The target is a thiamine pyrophosphate enzyme TPP-binding domain-containing protein from bacteria.

Target sequence: MMKRDDFLTVLARHRKDEVVVAVYSAAQELIQIAPHPLNYTFTGAMGQGSSHALGLALGRPDKRVIVLDGDGSLLMNLGSLVTIAHAAPGNLLHCLCRNGSYETNGAVPIPNRDKLSFTALAAAAGYRQVHAVSALDEWDRRLPEFIRAQGPVFVDIEMERGASYPEDFERLYDPACRDAFRQALKDST

Starting minibinder sequence: GKRTKVGRAIKNYWVDVAAYAWLDLTEDENTDTSLMKKPLLSYGVDFDKFSQEDLDDFVDEMEDILY

Here is the predicted structure of the unmutated complex.
């Protein structure tokens, strides 16, 4: 299985001016591995990242929006799959960074993880494209096509729990950084 | 705090968050709101019933909730 930091390194290599929304642990790693003025990490409590990404995608149909979601976060927010599918944002790439646990709750396993299919849930909710990736070289090869694809695109990426990165919650949620994001997005016309 | 007029009308936390993210990004009076109006109306929320003051109050409410 790929590690989340290797996944993010590949993303950074392909990324140009896409907006990347990231939640909790992925956000901590993103700001260190792939610093970028269009990183959006100000999603508040767990479960809200994809809803922020939806709002950004609908407000800026000229921009690609990539959300890095967690399986615990998505379980707290399953109804959002239907909301996103209904809104049909053509510019949204919804990446599930799946590790089989709630990272914010001391790595407690998600319920029914051996039988649960997030790709089946996204397909049933009406996502335009649904994919699954488990190998780093497959992620590297297919990512440009996922970014270009007509959305909403759901990609389930099987990965290991990330290495420990220093946590900087003050930086992650700093209002000045959110203001800088808002300005960077405005300037990226 | 007390929910705003917009927050009470939406009654769907995920739509609340999406609407906030959208509204927070735009200060442009020419922004096409039709992309959000269709999803909101499909959930029974008539976006055209809200004044700019109602929308500003909602943005402030969501900032207090989220941060």
């Amino acid at each position: 299985m790929m590690k989340r930091d290797d996944f993010l390194t590949v993303l950074a290599r392909h990324r140009k001016d896409e907006v990347v929304v990231a939640v909790y642990s992925a956000a901590q790693e993103l700001i260190q591995i792939a610093p970028h003025p269009l990183n959006y990490t100000f999603t508040g409590a767990m479960g809200q990242g994809s809803s922020h990404a939806l709002g950004l995608a609908l407000g800026r149909p000229d921009k690609r929006v990539i959300v890095l979601d967690g399986d615990g976060s998505l379980l707290m927010n399953l109804g959002s799959l239907v909301t996103i599918a209904h809104a049909a944002p053509g510019n949204l790439l919804h990446c599930l960074c799946r590790n089989g646990s709630y990272e914010t709750n001391g790595a407690v396993p998600i319920p029914n993880r051996d039988k649960l299919s997030f790709t089946a849930l996204a397909a049933a909710a009406g996502y335009r494209q649904v994919h699954a990736v488990s190998a780093l070289d497959e992620w590297d090869r297919r990512l440009p096509e996922f970014i270009r694809a007509q959305g909403p695109v759901f990609v389930d990426i099987e990965m290991e729990r990330g290495a420990s990165y220093p946590e900087d919650f003050e930086r992650l949620y700093d209002p000045a950084c959110r203001d800088a994001f808002r300005q960077a997005l405005k300037d990226s016309t | 705090g007390k929910r705003t007029k917009v927050g009470r009308a939406i009654k769907n936390y995920w739509v609340d968050v999406a609407a906030y993210a959208w509204l927070d990004l735009t200060e442009d009076e020419n922004t096409d709101t039709s992309l959000m109006k269709k999803p909101l109306l499909s959930y029974g929320v008539d976006f055209d019933k809200f004044s700019q003051e109602d929308l500003d109050d909602f943005v402030d409410e969501m900032e207090d909730i989220l941060y």

All structures and binding effects here are computed predictions rather than measurements.

The first variant is A18L, in the binder's second helix, where Ala18 rests against target Leu54. Relative to the starting design, which is the first baseline, A18L is predicted to make a poorer binder. The variant cannot be placed reliably on the target, so there are no new contacts to read, though leucine may be too bulky here. Alanine stays.

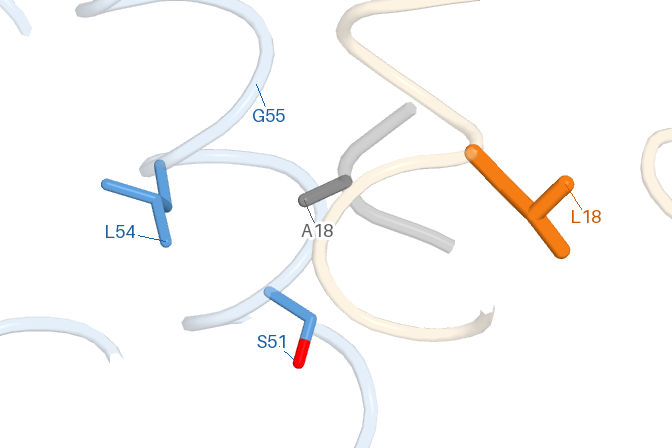
A18L near target Ser51, Leu54 and Gly55, with the old side chain gray, the new one orange and target residues blue. Each close-up shows one of several predicted models, with close polar atoms joined by dashes; some don't hold up in repeat predictions, and the text doesn't count them.

Y67F changes the binder's last residue, a loop tyrosine that hydrogen-bonds to the backbone of target Phe42 and lies against Phe42 and Arg178. With this change, the modelled association seems to hold. Phenylalanine gives up the hydrogen bond but keeps both packing partners, suggesting that the hydroxyl adds little. The baseline keeps tyrosine.

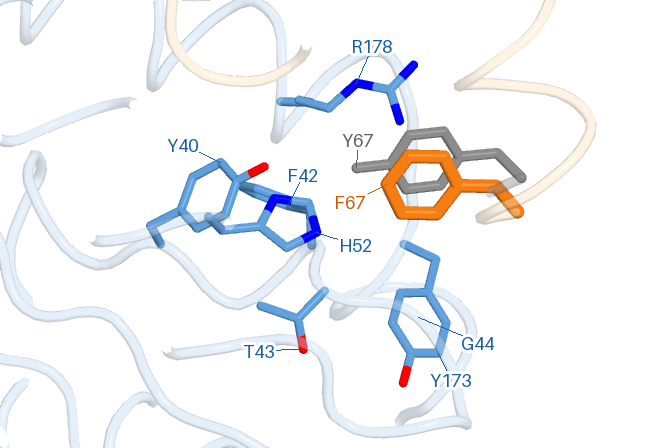
Y67F among target residues including Phe42, Tyr173 and Arg178.

Y67K replaces the same tyrosine, which contacts target Phe42 and Arg178, with a flexible, positively charged side chain. The predicted result for binding is parity with the baseline. Lys67 finds no lasting partner, binder Tyr13 stops packing against target Gln48, and binder Glu63 gains a salt bridge to target Arg182. Either the terminal ring is dispensable or the new bridge compensates. The change is not kept.

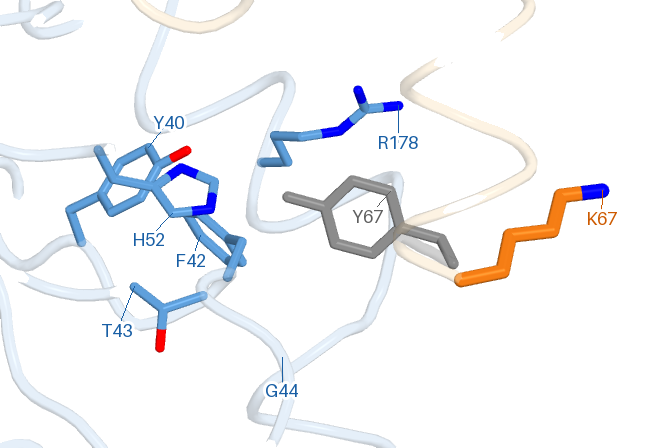
Y67K with target Phe42, His52 and Arg178 nearby.

W22E puts a carboxylate in the second helix, where binder Trp22 covers target Gly55 and Gly59. Given W22E, binding is expected to diminish. No dependable bound arrangement emerges, so the reason is only an inference. Glycines leave a shallow patch on the target helix, and burying an unpaired charge against it would probably be costly. Tryptophan remains.

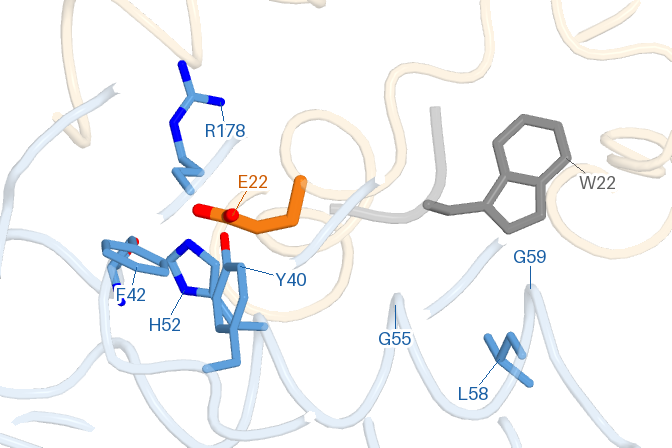
W22E laid onto the baseline's pose, near target Gly55, Leu58 and Gly59.

W14N swaps binder Trp14, which leans on target Asn77 from the second helix, for a small amide. If this change goes ahead, the baseline is predicted to be far outperformed as a binder. Asn14 hydrogen-bonds to target Gln48, Ser51 and Asn77 and fits against Ser80 and Thr83. This site is lined with amides and hydroxyls, so a compact group that both donates and accepts hydrogen bonds likely suits it better than a bulky indole. W14N joins the baseline.

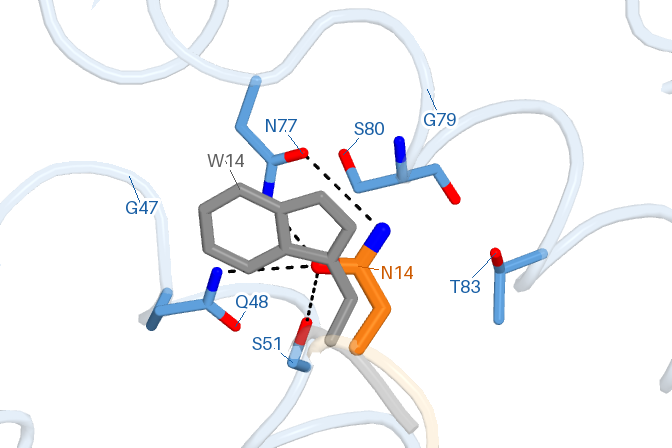
W14N surrounded by target Gln48, Ser51, Asn77, Ser80 and Thr83.

A18L now comes up on the Asn14 baseline, where binder Ala18 still touches target Leu54. The change is again predicted to make a poorer binder. Leu18 keeps the Leu54 contact, while binder Leu25 reaches target Tyr40 and binder Thr26 reaches target Leu56 and Gly59. Those additions do not explain the loss, although extra bulk might disturb how closely the helices sit. Alanine is retained.

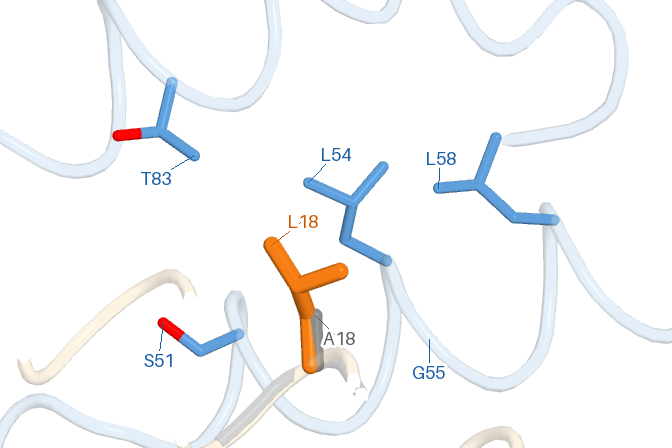
A18L facing target Ser51, Leu54, Gly55, Leu58 and Thr83.

V17G removes the side chain of binder Val17, which sits on the second helix against target Gln48, Ser51 and His52. With V17G, the computed association seems to deteriorate sharply. The Gly17 backbone hydrogen-bonds to target Gln48 and Ser51, but the valine's packing is gone. Binder Asn14 also loses its side-chain hydrogen bonds to those residues, while gaining a backbone bond to Ser51. Glycine probably leaves a gap and loosens the helix, unsettling the neighbouring polar network. The change is dropped.

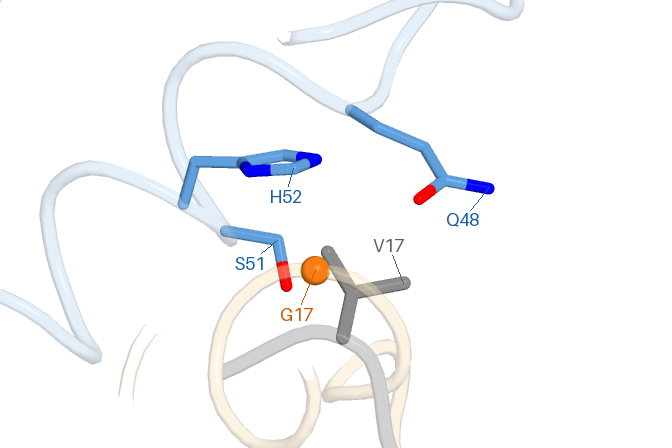
V17G opposite target Gln48, Ser51 and His52.

V15H alters a second-helix valine that only grazes target Thr83. In predicted binding, the result is a loss relative to the baseline. His15 packs against Thr83, but the binder's third helix gives up contacts: Pro39 leaves target Leu58, and Ser42 and Tyr43 lose backbone-mediated hydrogen bonds with target His86 and Thr83, respectively. The larger ring may nudge that helix out of place. Val15 stays.

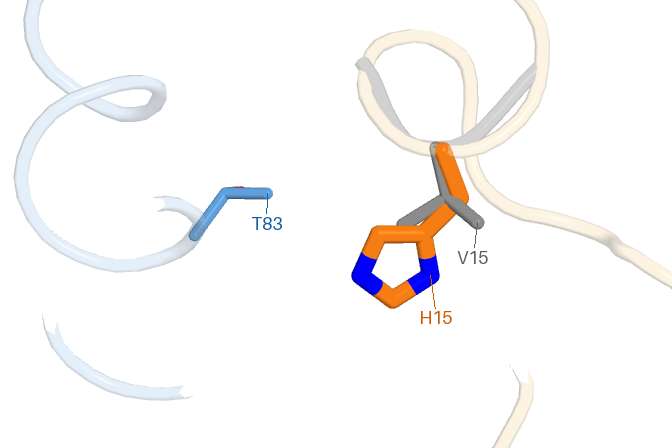
V15H beside target Thr83.

S42L is in the third helix, where binder Ser42 both hydrogen-bonds to and packs against target His86. Given S42L, the expected binding is essentially unaltered. Leucine preserves the packing and the backbone hydrogen bond, losing only the bond from the serine hydroxyl. That bond appears to be minor, or else offset by the added nonpolar surface. The baseline keeps serine.

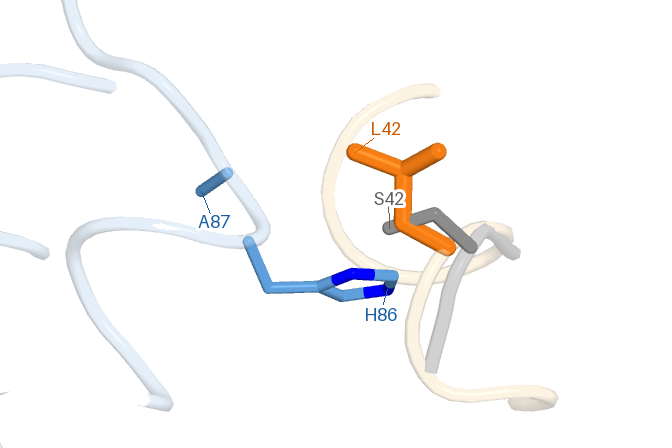
S42L next to target His86 and Ala87.

L25F enlarges a second-helix leucine that touches target Leu56, Phe181 and Leu185. If L25F goes ahead, the baseline is predicted to be outperformed. Phe25 contacts target Tyr40, Phe42, Leu56, Arg178, Phe181 and Arg182, and binder Ala21 and Thr26 pick up packing too. The ring likely fills this pocket of aromatic rings and arginine stems more fully. That apparently outweighs the contacts lost between binder Asn14 and target Ser51, binder Trp22 and target Gly59, and binder Asp24 and target Arg178. L25F is carried forward with W14N.

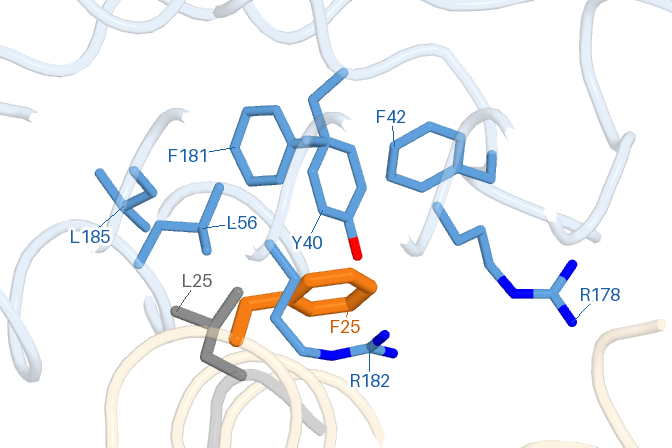
L25F amid target Tyr40, Phe42, Leu56, Arg178, Phe181, Arg182 and Leu185.

W22L puts an aliphatic side chain in place of binder Trp22, which now rests on target Gly55 alone. Relative to the baseline, it makes an equivalent binder in the prediction. Leu22 covers target Gly55, Leu58 and Gly59, and binder Leu40 takes over from Met36 against target Leu58. Taken with W22E, this suggests that the patch needs nonpolar cover, which either tryptophan or leucine can supply. The baseline is unchanged.

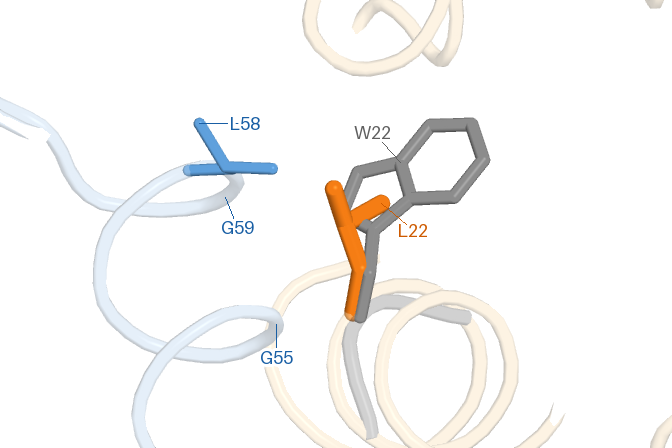
W22L over target Gly55, Leu58 and Gly59.

P39F replaces a proline in the binder's third helix that contacts target Leu58. For binding, the computed result is a large gain over the baseline. Phe39 spans target Leu54 and Leu58 on one helix and Thr83, His86 and Ala87 on another, although binder Phe25 loses touch with target Leu56. Filling this largely nonpolar groove is the likely benefit, and removing a proline may also steady the binder's helix. P39F enters the baseline.

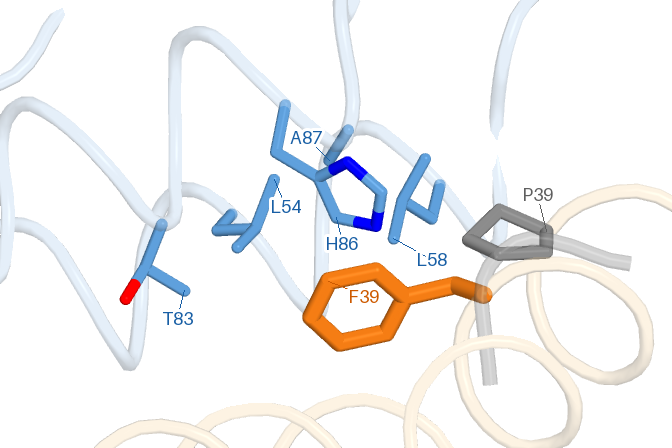
P39F between target Leu54, Leu58, Thr83, His86 and Ala87.

V17H introduces an imidazole where binder Val17 meets target Gln48, Ser51 and His52. With V17H, the predicted association seems to hold. His17 packs against Gln48 and His52 and hydrogen-bonds to the latter, but no longer touches Ser51. Binder Leu66 gains contact with target Phe42 and His52, while that phenylalanine loses its packing with binder Phe25 and its hydrogen bond with binder Tyr67. The trades seem to cancel, and valine stays.

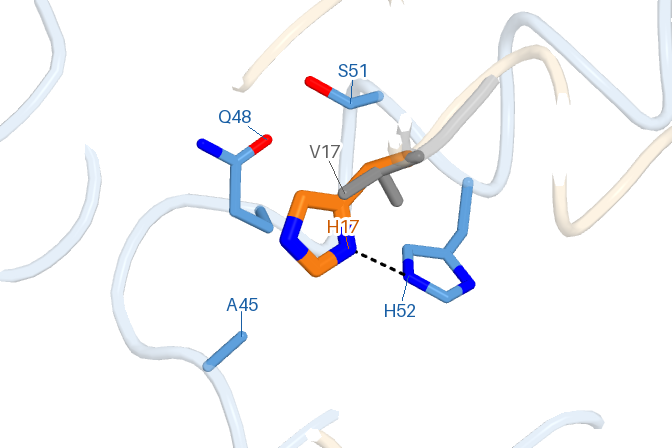
V17H near target Ala45, Gln48, Ser51 and His52.

T31Y lies in the loop between the binder's second and third helices, where Thr31 just brushes target Gly59. Given this change, binding is expected to stay about the same. Tyr31 lies against target Arg60, and binder Phe25 regains target Leu56. A contact from a loop at the rim may be too exposed or mobile to add much. The change is not adopted.

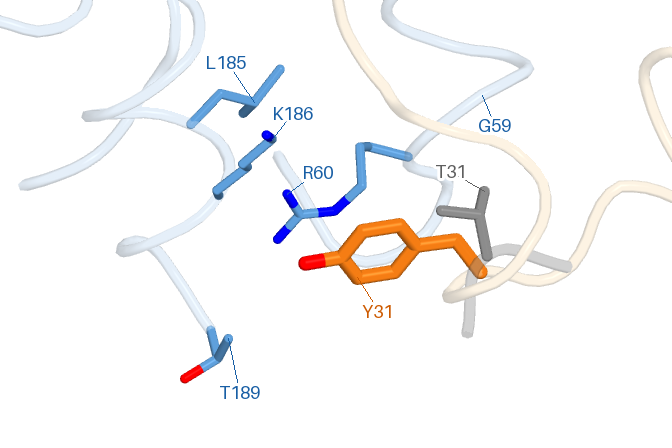
T31Y with target Gly59, Arg60 and Leu185 in view.

V17M offers a longer, flexible side chain in place of the binder valine that touches target Gln48, Ser51 and His52. If it goes ahead, the baseline is predicted to be matched as a binder. Met17 keeps the same partners, binder Glu63 forms a salt bridge with target Arg182, and binder Leu66 reaches target Gly44. Alongside the glycine and histidine variants, this suggests that occupying the space matters more than the exact chemistry. Val17 remains.

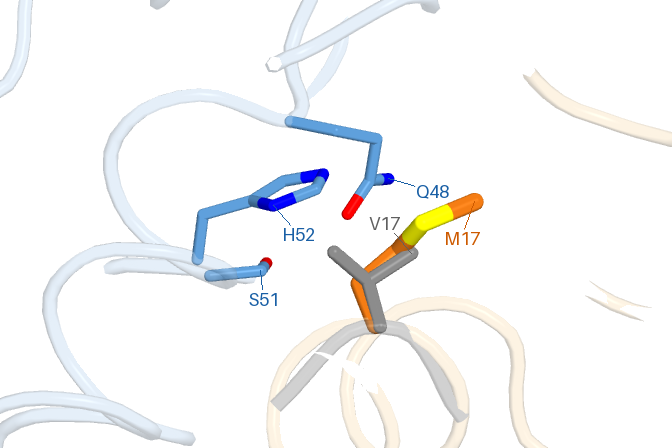
V17M against target Gln48, Ser51 and His52.

The best design overall is W14N+L25F+P39F, which is predicted to bind far better than the start and has a confidently modelled interface.

Final sequence: GKRTKVGRAIKNYNVDVAAYAWLDFTEDENTDTSLMKKFLLSYGVDFDKFSQEDLDDFVDEMEDILY

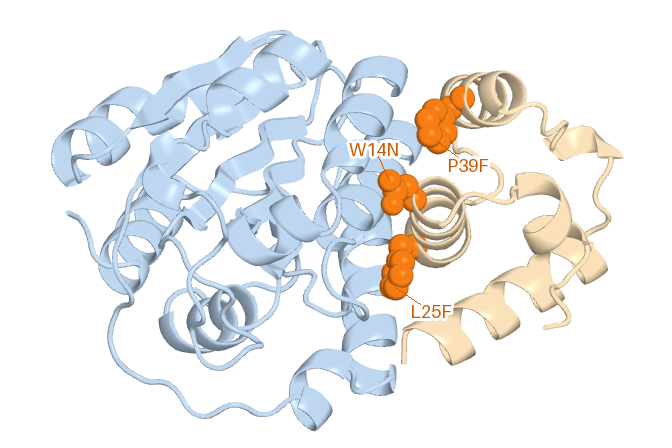
The final complex, with the target pale blue, the binder pale orange and the side chains of W14N+L25F+P39F as orange spheres.

For this target, the predictions favor a binder whose second and third helices carry the interface. They prefer a small amide at binder position 14, among target Gln48 and Asn77. Phenylalanine is favored both at position 25, in the pocket around target Tyr40, Phe42 and Phe181, and at position 39, in the groove between target Leu54, Leu58, Thr83 and His86. Between these anchors, the binder does best in the models with a small residue at 18, a space-filling one such as valine, histidine or methionine at 17, and a nonpolar one at 22.

Binder positions 31, 42 and 67 tolerate the changes tried, with no predicted gain. The changes to avoid, going by the predictions, are glycine at 17, a negative charge at 22, and added bulk in the form of leucine at 18 or histidine at 15, even where that bulk creates new contacts.